Mutations in a minibinder against bacterial ribosomal protein bS6

The binder covered a β-sheet face of bS6, a protein of the small ribosomal subunit, along with an adjoining loop. This surface combined aromatic and aliphatic side chains with scattered charges and an accessible strand edge. All structures and binding outcomes were computed predictions, and none was checked by experiment.

Target sequence: MRQYETTFIIDPDLSEDGRGQIFEKIRTLIEKEKGLIVDFDEWGQRKLAYEIRKKTRGYYVCVNFCGSTQLVDELERTSRLDDKVMKYMTILLEDDVDVDKVKAKMAEIKKTKEEAEKKASEKDMDASDDDSADFDDTTDEEVESDKEEA

Starting binder sequence: QYYFTKDYYEFLVNMVSARYGEENIKEIRLKLVDDKEDYYELIFEFKNGFIYRVYLSRKEGMFYRIKQ

The 68-residue binder laid its first helix across the sheet, with F11 against target T7, I9, K87, Y88 and M89, and N14 hydrogen-bonded to the loop backbone at target A49 and Y50. Binder F63 and R65 formed backbone hydrogen bonds with target L92. Each mutant was made from, and compared with, the best design so far, termed the incumbent. Below, residues belong to the binder unless marked as the target's.

D7M/R19F changed the first helix, where D7 grazed target K87 and R19 lay against target W43. The predicted effect on binding was severely detrimental, and the starting design was retained. No reliable binding arrangement emerged. Replacing two charged residues with hydrophobic ones may have removed useful electrostatic interactions, but their contributions could not be separated.

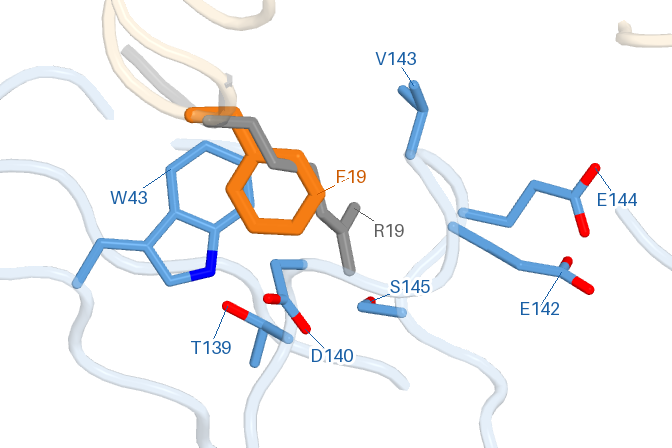
R19F overlaid on the starting pose near target W43 and E142–E144, with the old side chain gray, the new one orange and target residues blue. Here and below, any dashes link polar atoms that lie close in one sampled model; the discussion ignores those that don't recur across predictions.

A18E altered a helix residue that nestled against target W43, R46 and Y60 and hydrogen-bonded through its backbone to R46. Set against this mutant, the incumbent was predicted to be by far the better binder. The complex could not be modelled with confidence. Although target R46 offered a positive charge, a carboxylate may have been too costly to strip of water beside the aromatic rings.

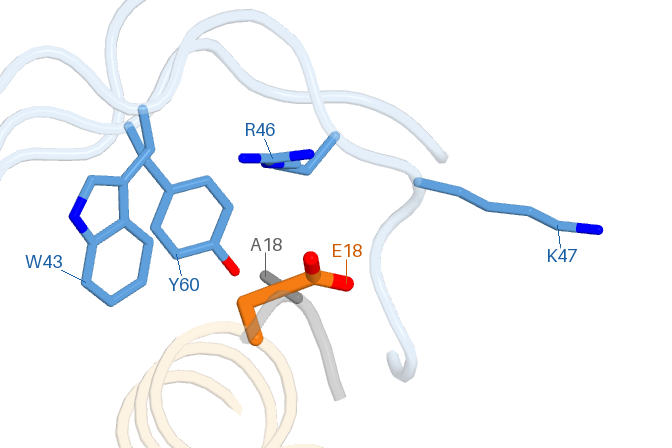
A18E beside target W43, R46, K47 and Y60.

A18Q placed glutamine at the same site among target W43, R46 and Y60. The mutation was classed as affinity-enhancing in the prediction and became the incumbent. Q18 kept the alanine's contacts and added a hydrogen bond to the backbone of target K47. The pose shifted, giving D7 a salt bridge with target K87 and bringing R65 onto target I91, while Y9, N14 and M62 lost contacts with target Y50, Y60 and T90, respectively. Because glutamine and glutamate are similar in size, the contrast suggested that this site could accept a neutral hydrogen-bond donor but not a negative charge.

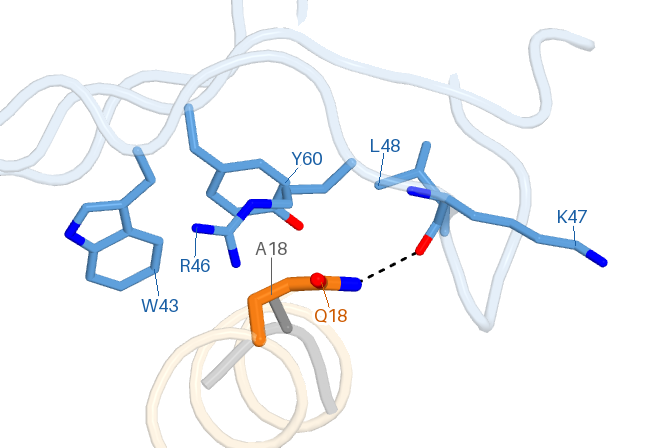
A18Q among target W43, R46, K47, L48 and Y60.

Q18A/R58K removed the glutamine that bonded to target K47 and changed a loop residue with no persistent target contact. The modelled effect on binding was detrimental, so Q18 and R58 stayed. The pose moved, and N14 regained its bond to target Y60, but the K47 bond, the D7 salt bridge and the packing of V54 and R65 on target I91 disappeared. This largely resembled an undoing of the previous gain, although R58K might have contributed.

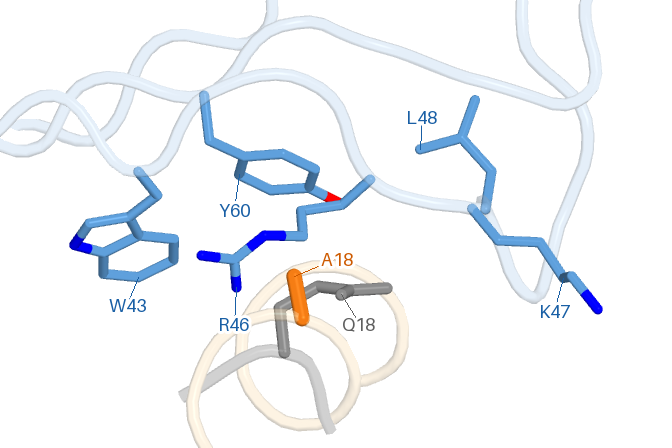
Q18A next to target W43, R46, K47 and Y60.

I51L/R65Y combined a third-strand position that had no stable target contact with a loop arginine that lay on target I91 and L93 and paired with the L92 backbone. Had it been adopted, the incumbent would have given way to a far weaker predicted binder. No dependable pose was found. Tyrosine can make the same backbone bonds, so any harm at position 65 probably came from the bulky ring or the lost charge, though this pair alone did not assign responsibility.

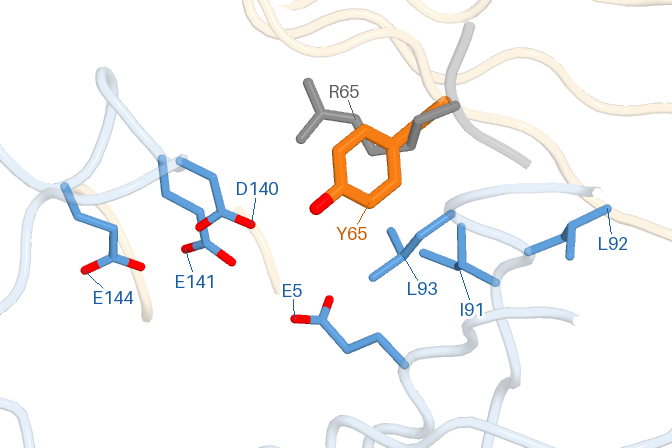
R65Y near target E5, I91, L92 and L93.

M15Q/M62F replaced a helix methionine resting on target T7 and W43 and a fourth-strand methionine touching target L92. The pair was classed as strongly affinity-reducing in the prediction and was dropped. Its position on the target was left uncertain. A polar amide might have suited the surface of target W43 poorly, or a rigid ring might have crowded the strand pairing.

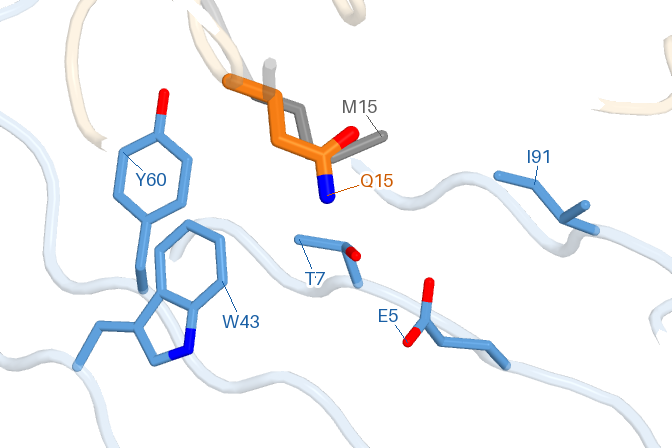
M15Q among target E5, T7, W43, Y60 and I91.

Q18A/L56F again removed the glutamine beside target W43, R46, K47 and Y60, this time while enlarging a third-strand leucine that lacked steady target contact. The computed effect on binding was favorable, and this mutant became the incumbent. A18 kept the packing but neither hydrogen bond, while Y9 returned to target Y50 and N14 again bonded to target Y60. With alanine restored, L56F was the only difference from the starting design and so accounted for the gain over it. F56 made no lasting target contact, suggesting an indirect action, perhaps firmer packing within the binder.

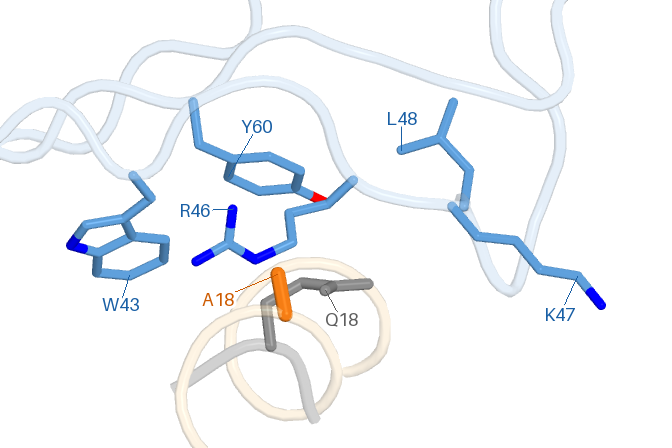
Q18A with target W43, R46, K47, L48 and Y60.

K6Q/M62E changed a helix lysine with no regular target partner and the methionine on target L92. If substituted for the incumbent, this mutant was expected to bind about equally well, and it was not taken forward. Q6 brushed target Y50, and E62 formed a salt bridge with target R2. The new charge pair may simply have offset the lost hydrophobic contact.

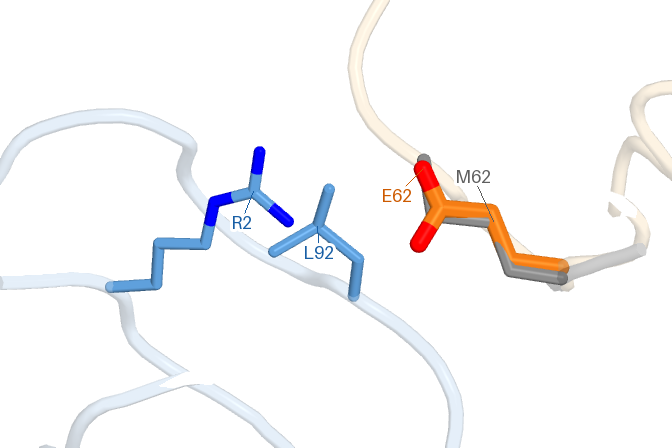
M62E beside target R2 and L92.

Q68L altered the C-terminal residue, which had no sustained contact with the target. It was classed as affinity-neutral in the prediction, and Q68 remained. L68 likewise found no steady partner, so the added hydrophobic surface apparently had nothing to cover.

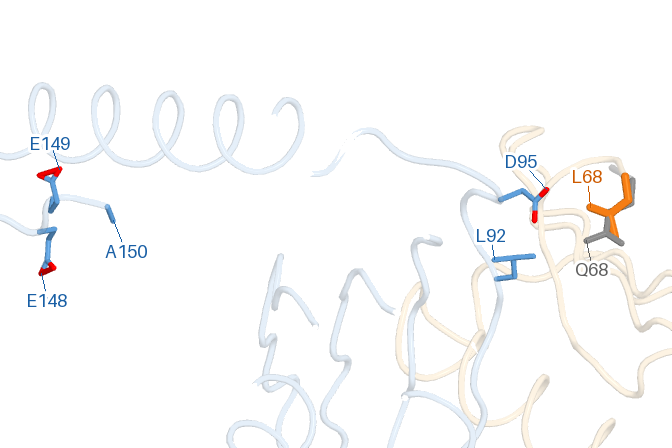
Q68L with target L92, D95 and E148–A150.

D7L replaced the helix aspartate that only lightly touched target K87. Its predicted effect on binding was detrimental, and D7 was kept. L7 made no consistent target contact, and M62 came away from target L92. Even a loosely placed negative charge may have helped near the lysine, an inference compatible with the poor showing of D7M/R19F.

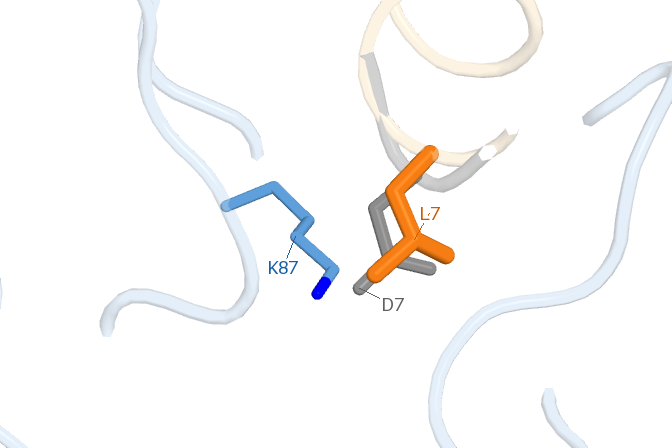
D7L near target K87.

M62E was next made alone, removing the methionine that packed against target L92. Had it gone ahead, it would have roughly matched the incumbent as a predicted binder, so M62 stayed. The salt bridge to target R2 reappeared, again suggesting an even exchange of packing for charge pairing. Methionine was thus dispensable here, which cast some suspicion on M15Q in the earlier pair without clearing M62F.

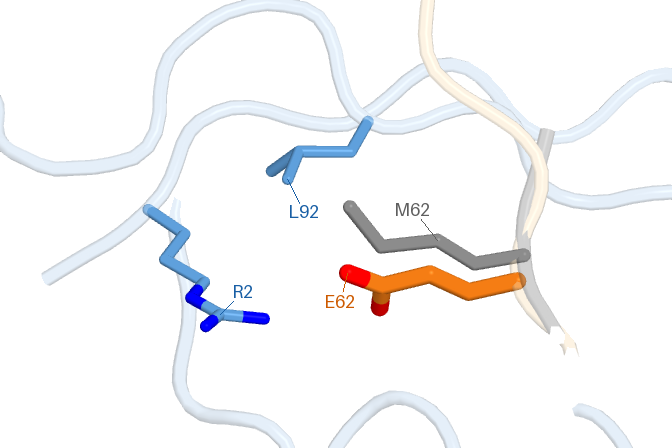
M62E on its own, with target R2 and L92.

Y9N/I66M changed a helix tyrosine lying on target Y50 and a loop isoleucine lying along target L93, E94 and D95. The prediction marked the pair as strongly affinity-reducing, and it was discarded. Neither new residue held a target contact, the pose shifted, and R65 left target L93. Weakening two separate parts of the interface at once may explain the size of the loss, but neither mutation was isolated.

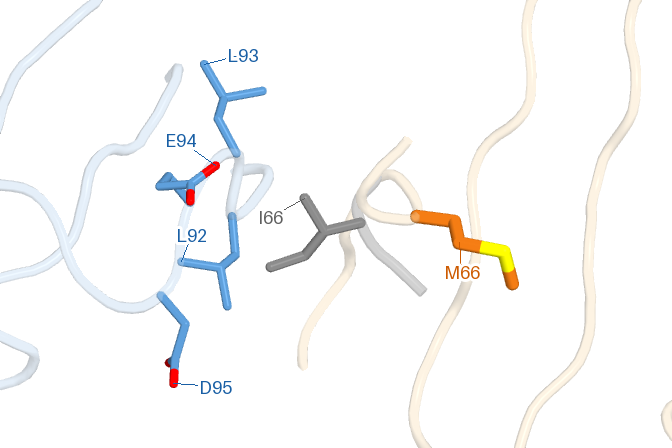
I66M alongside target L92, L93, E94 and D95.

I43S put a small polar residue at a second-strand position without steady target contact. The modelled effect on binding was neutral, and the incumbent stood. S43 also stayed off the target. Y9 lost its contact with target Y50, which suggested that this contact mattered little by itself.

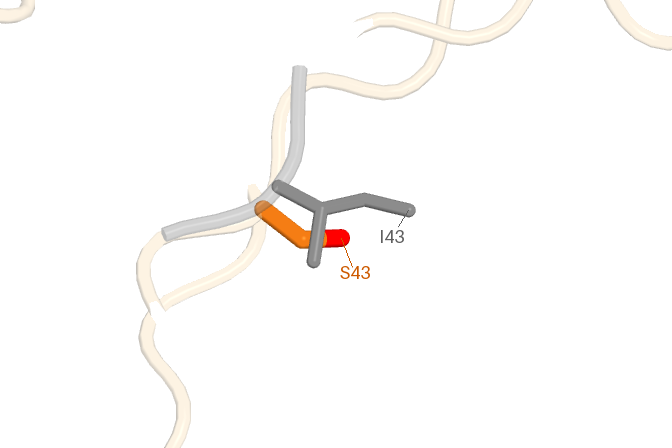
I43S, with no target residue close enough to be drawn.

F46L reduced another second-strand residue that did not regularly meet the target. If adopted, it was expected to bind about as well as the incumbent, which remained in place. The pose shifted, but L46 gained no target partner. Leucine presumably preserved enough hydrophobic character for this position.

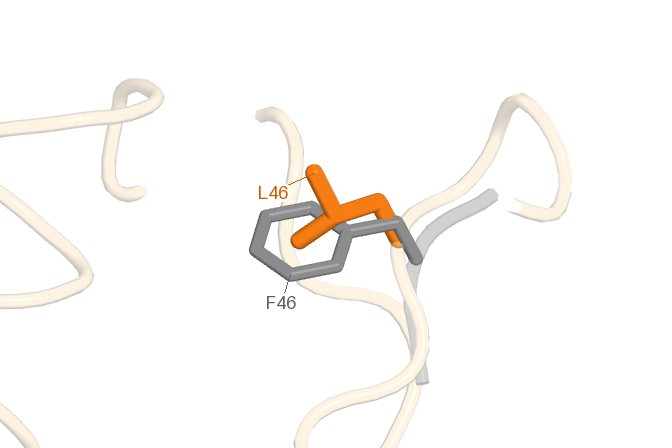
F46L, with no target residue within drawing range.

Y64H/I66L altered the fourth-strand tyrosine on target L92 and the isoleucine along target L93, E94 and D95. The pair was classed as affinity-neutral in the prediction and was not kept. In a shifted pose, H64 still lay on target L92, L66 touched target L92, E94 and D95, and R65 lost target L93. Retaining a ring and a branched aliphatic side chain apparently maintained adequate packing.

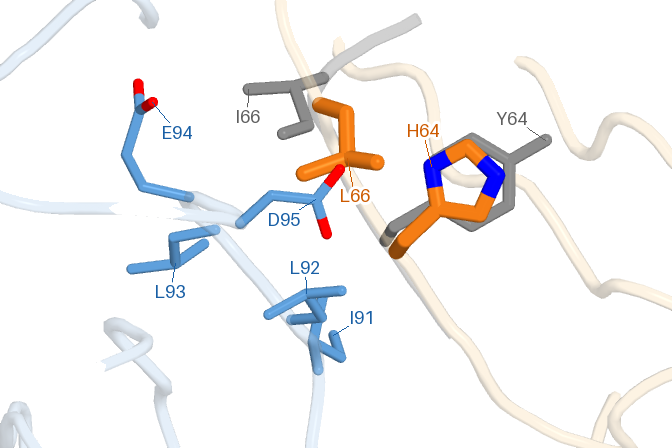
Y64H and I66L along target I91–D95.

E37K/I66L reversed the charge of a loop residue with no stable target contact and again replaced the isoleucine along target L93–D95. The computed effect on binding was detrimental, leaving the incumbent unchanged. Neither K37 nor L66 engaged the target steadily, and V54 lost target I91. Since leucine had been tolerated alongside H64, the loss could have reflected either the charge reversal or a dependence of L66 on its neighbors.

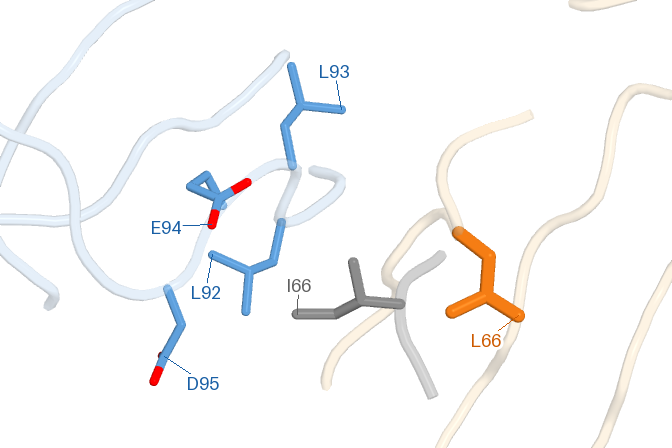
I66L near target L92, L93, E94 and D95.

I51L was then made alone, at the third-strand position that lacked persistent target contact. Had it replaced the incumbent, predicted binding would have been much the same, and I51 was retained. L51 remained off the target, while the pose moved and Y9 left target Y50. This tolerance pointed to R65Y as the likelier cause of the large loss with I51L/R65Y, although the binder background differed.

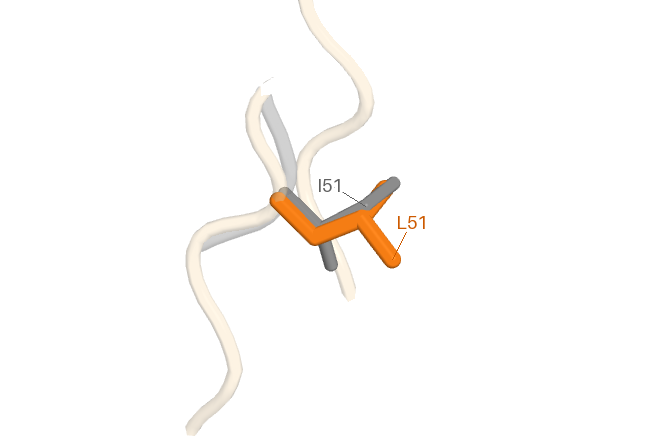
I51L, with no target residue near enough to be shown.

Y8N shortened a helix residue that packed against target M89. It was classed as affinity-neutral in the prediction and was not carried forward. N8 only skimmed target M89, and Y9 lost target Y50. F11, L12 and F63 also covered that methionine, which may have made the tyrosine redundant.

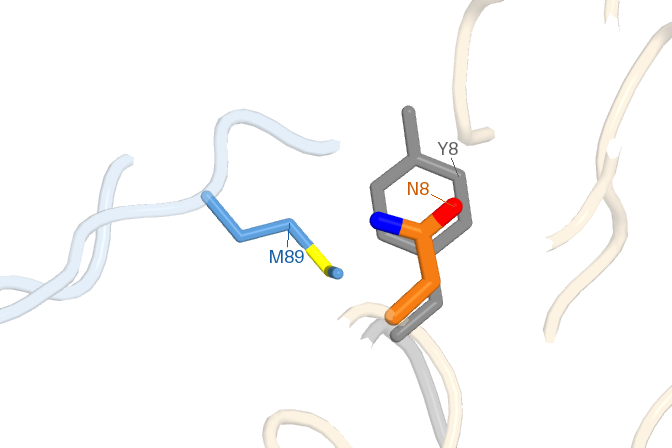
Y8N beside target M89.

The best design overall came from Q18A/L56F and differed from the start only by L56F. It had a confidently modelled interface and was predicted to bind far better than the starting design.

Final binder sequence: QYYFTKDYYEFLVNMVSARYGEENIKEIRLKLVDDKEDYYELIFEFKNGFIYRVYFSRKEGMFYRIKQ

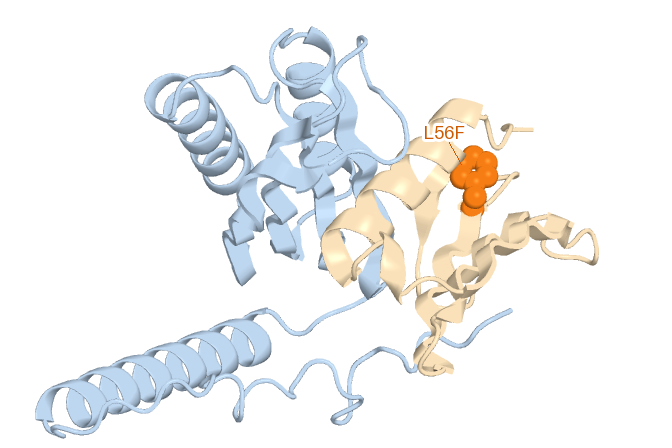
The final complex, with the target pale blue, the binder pale orange and the changed side chain, F56, as orange spheres.

Overall, the predictions favored a binder that covered the target sheet with hydrophobic side chains and paired with its edge. F11 lay over target T7, I9 and K87–M89, M15 over target T7 and W43, and the N14 amide held the backbone of target A49 and Y50. F63 and R65 bonded to the target L92 backbone, with V54 on target I91 and I66 along target L93–D95. Of these, F11, N14, V54 and F63 were never mutated, so their importance was inferred from contacts alone.

The models preferred alanine or glutamine at position 18, aspartate at 7 near target K87, and phenylalanine at 56 behind the interface. They also supported keeping M15, R65 and R19, the last forming a salt bridge with target E5 in the final design, although these were changed only in pairs. Positions 8, 43, 46, 51, 62 and 68 tolerated replacement without gain. The predictions argued against glutamate at 18 and leucine at 7 and, less conclusively, against a polar residue at 15, aromatic rings at 19 or 65, and changing Y9 and I66 together.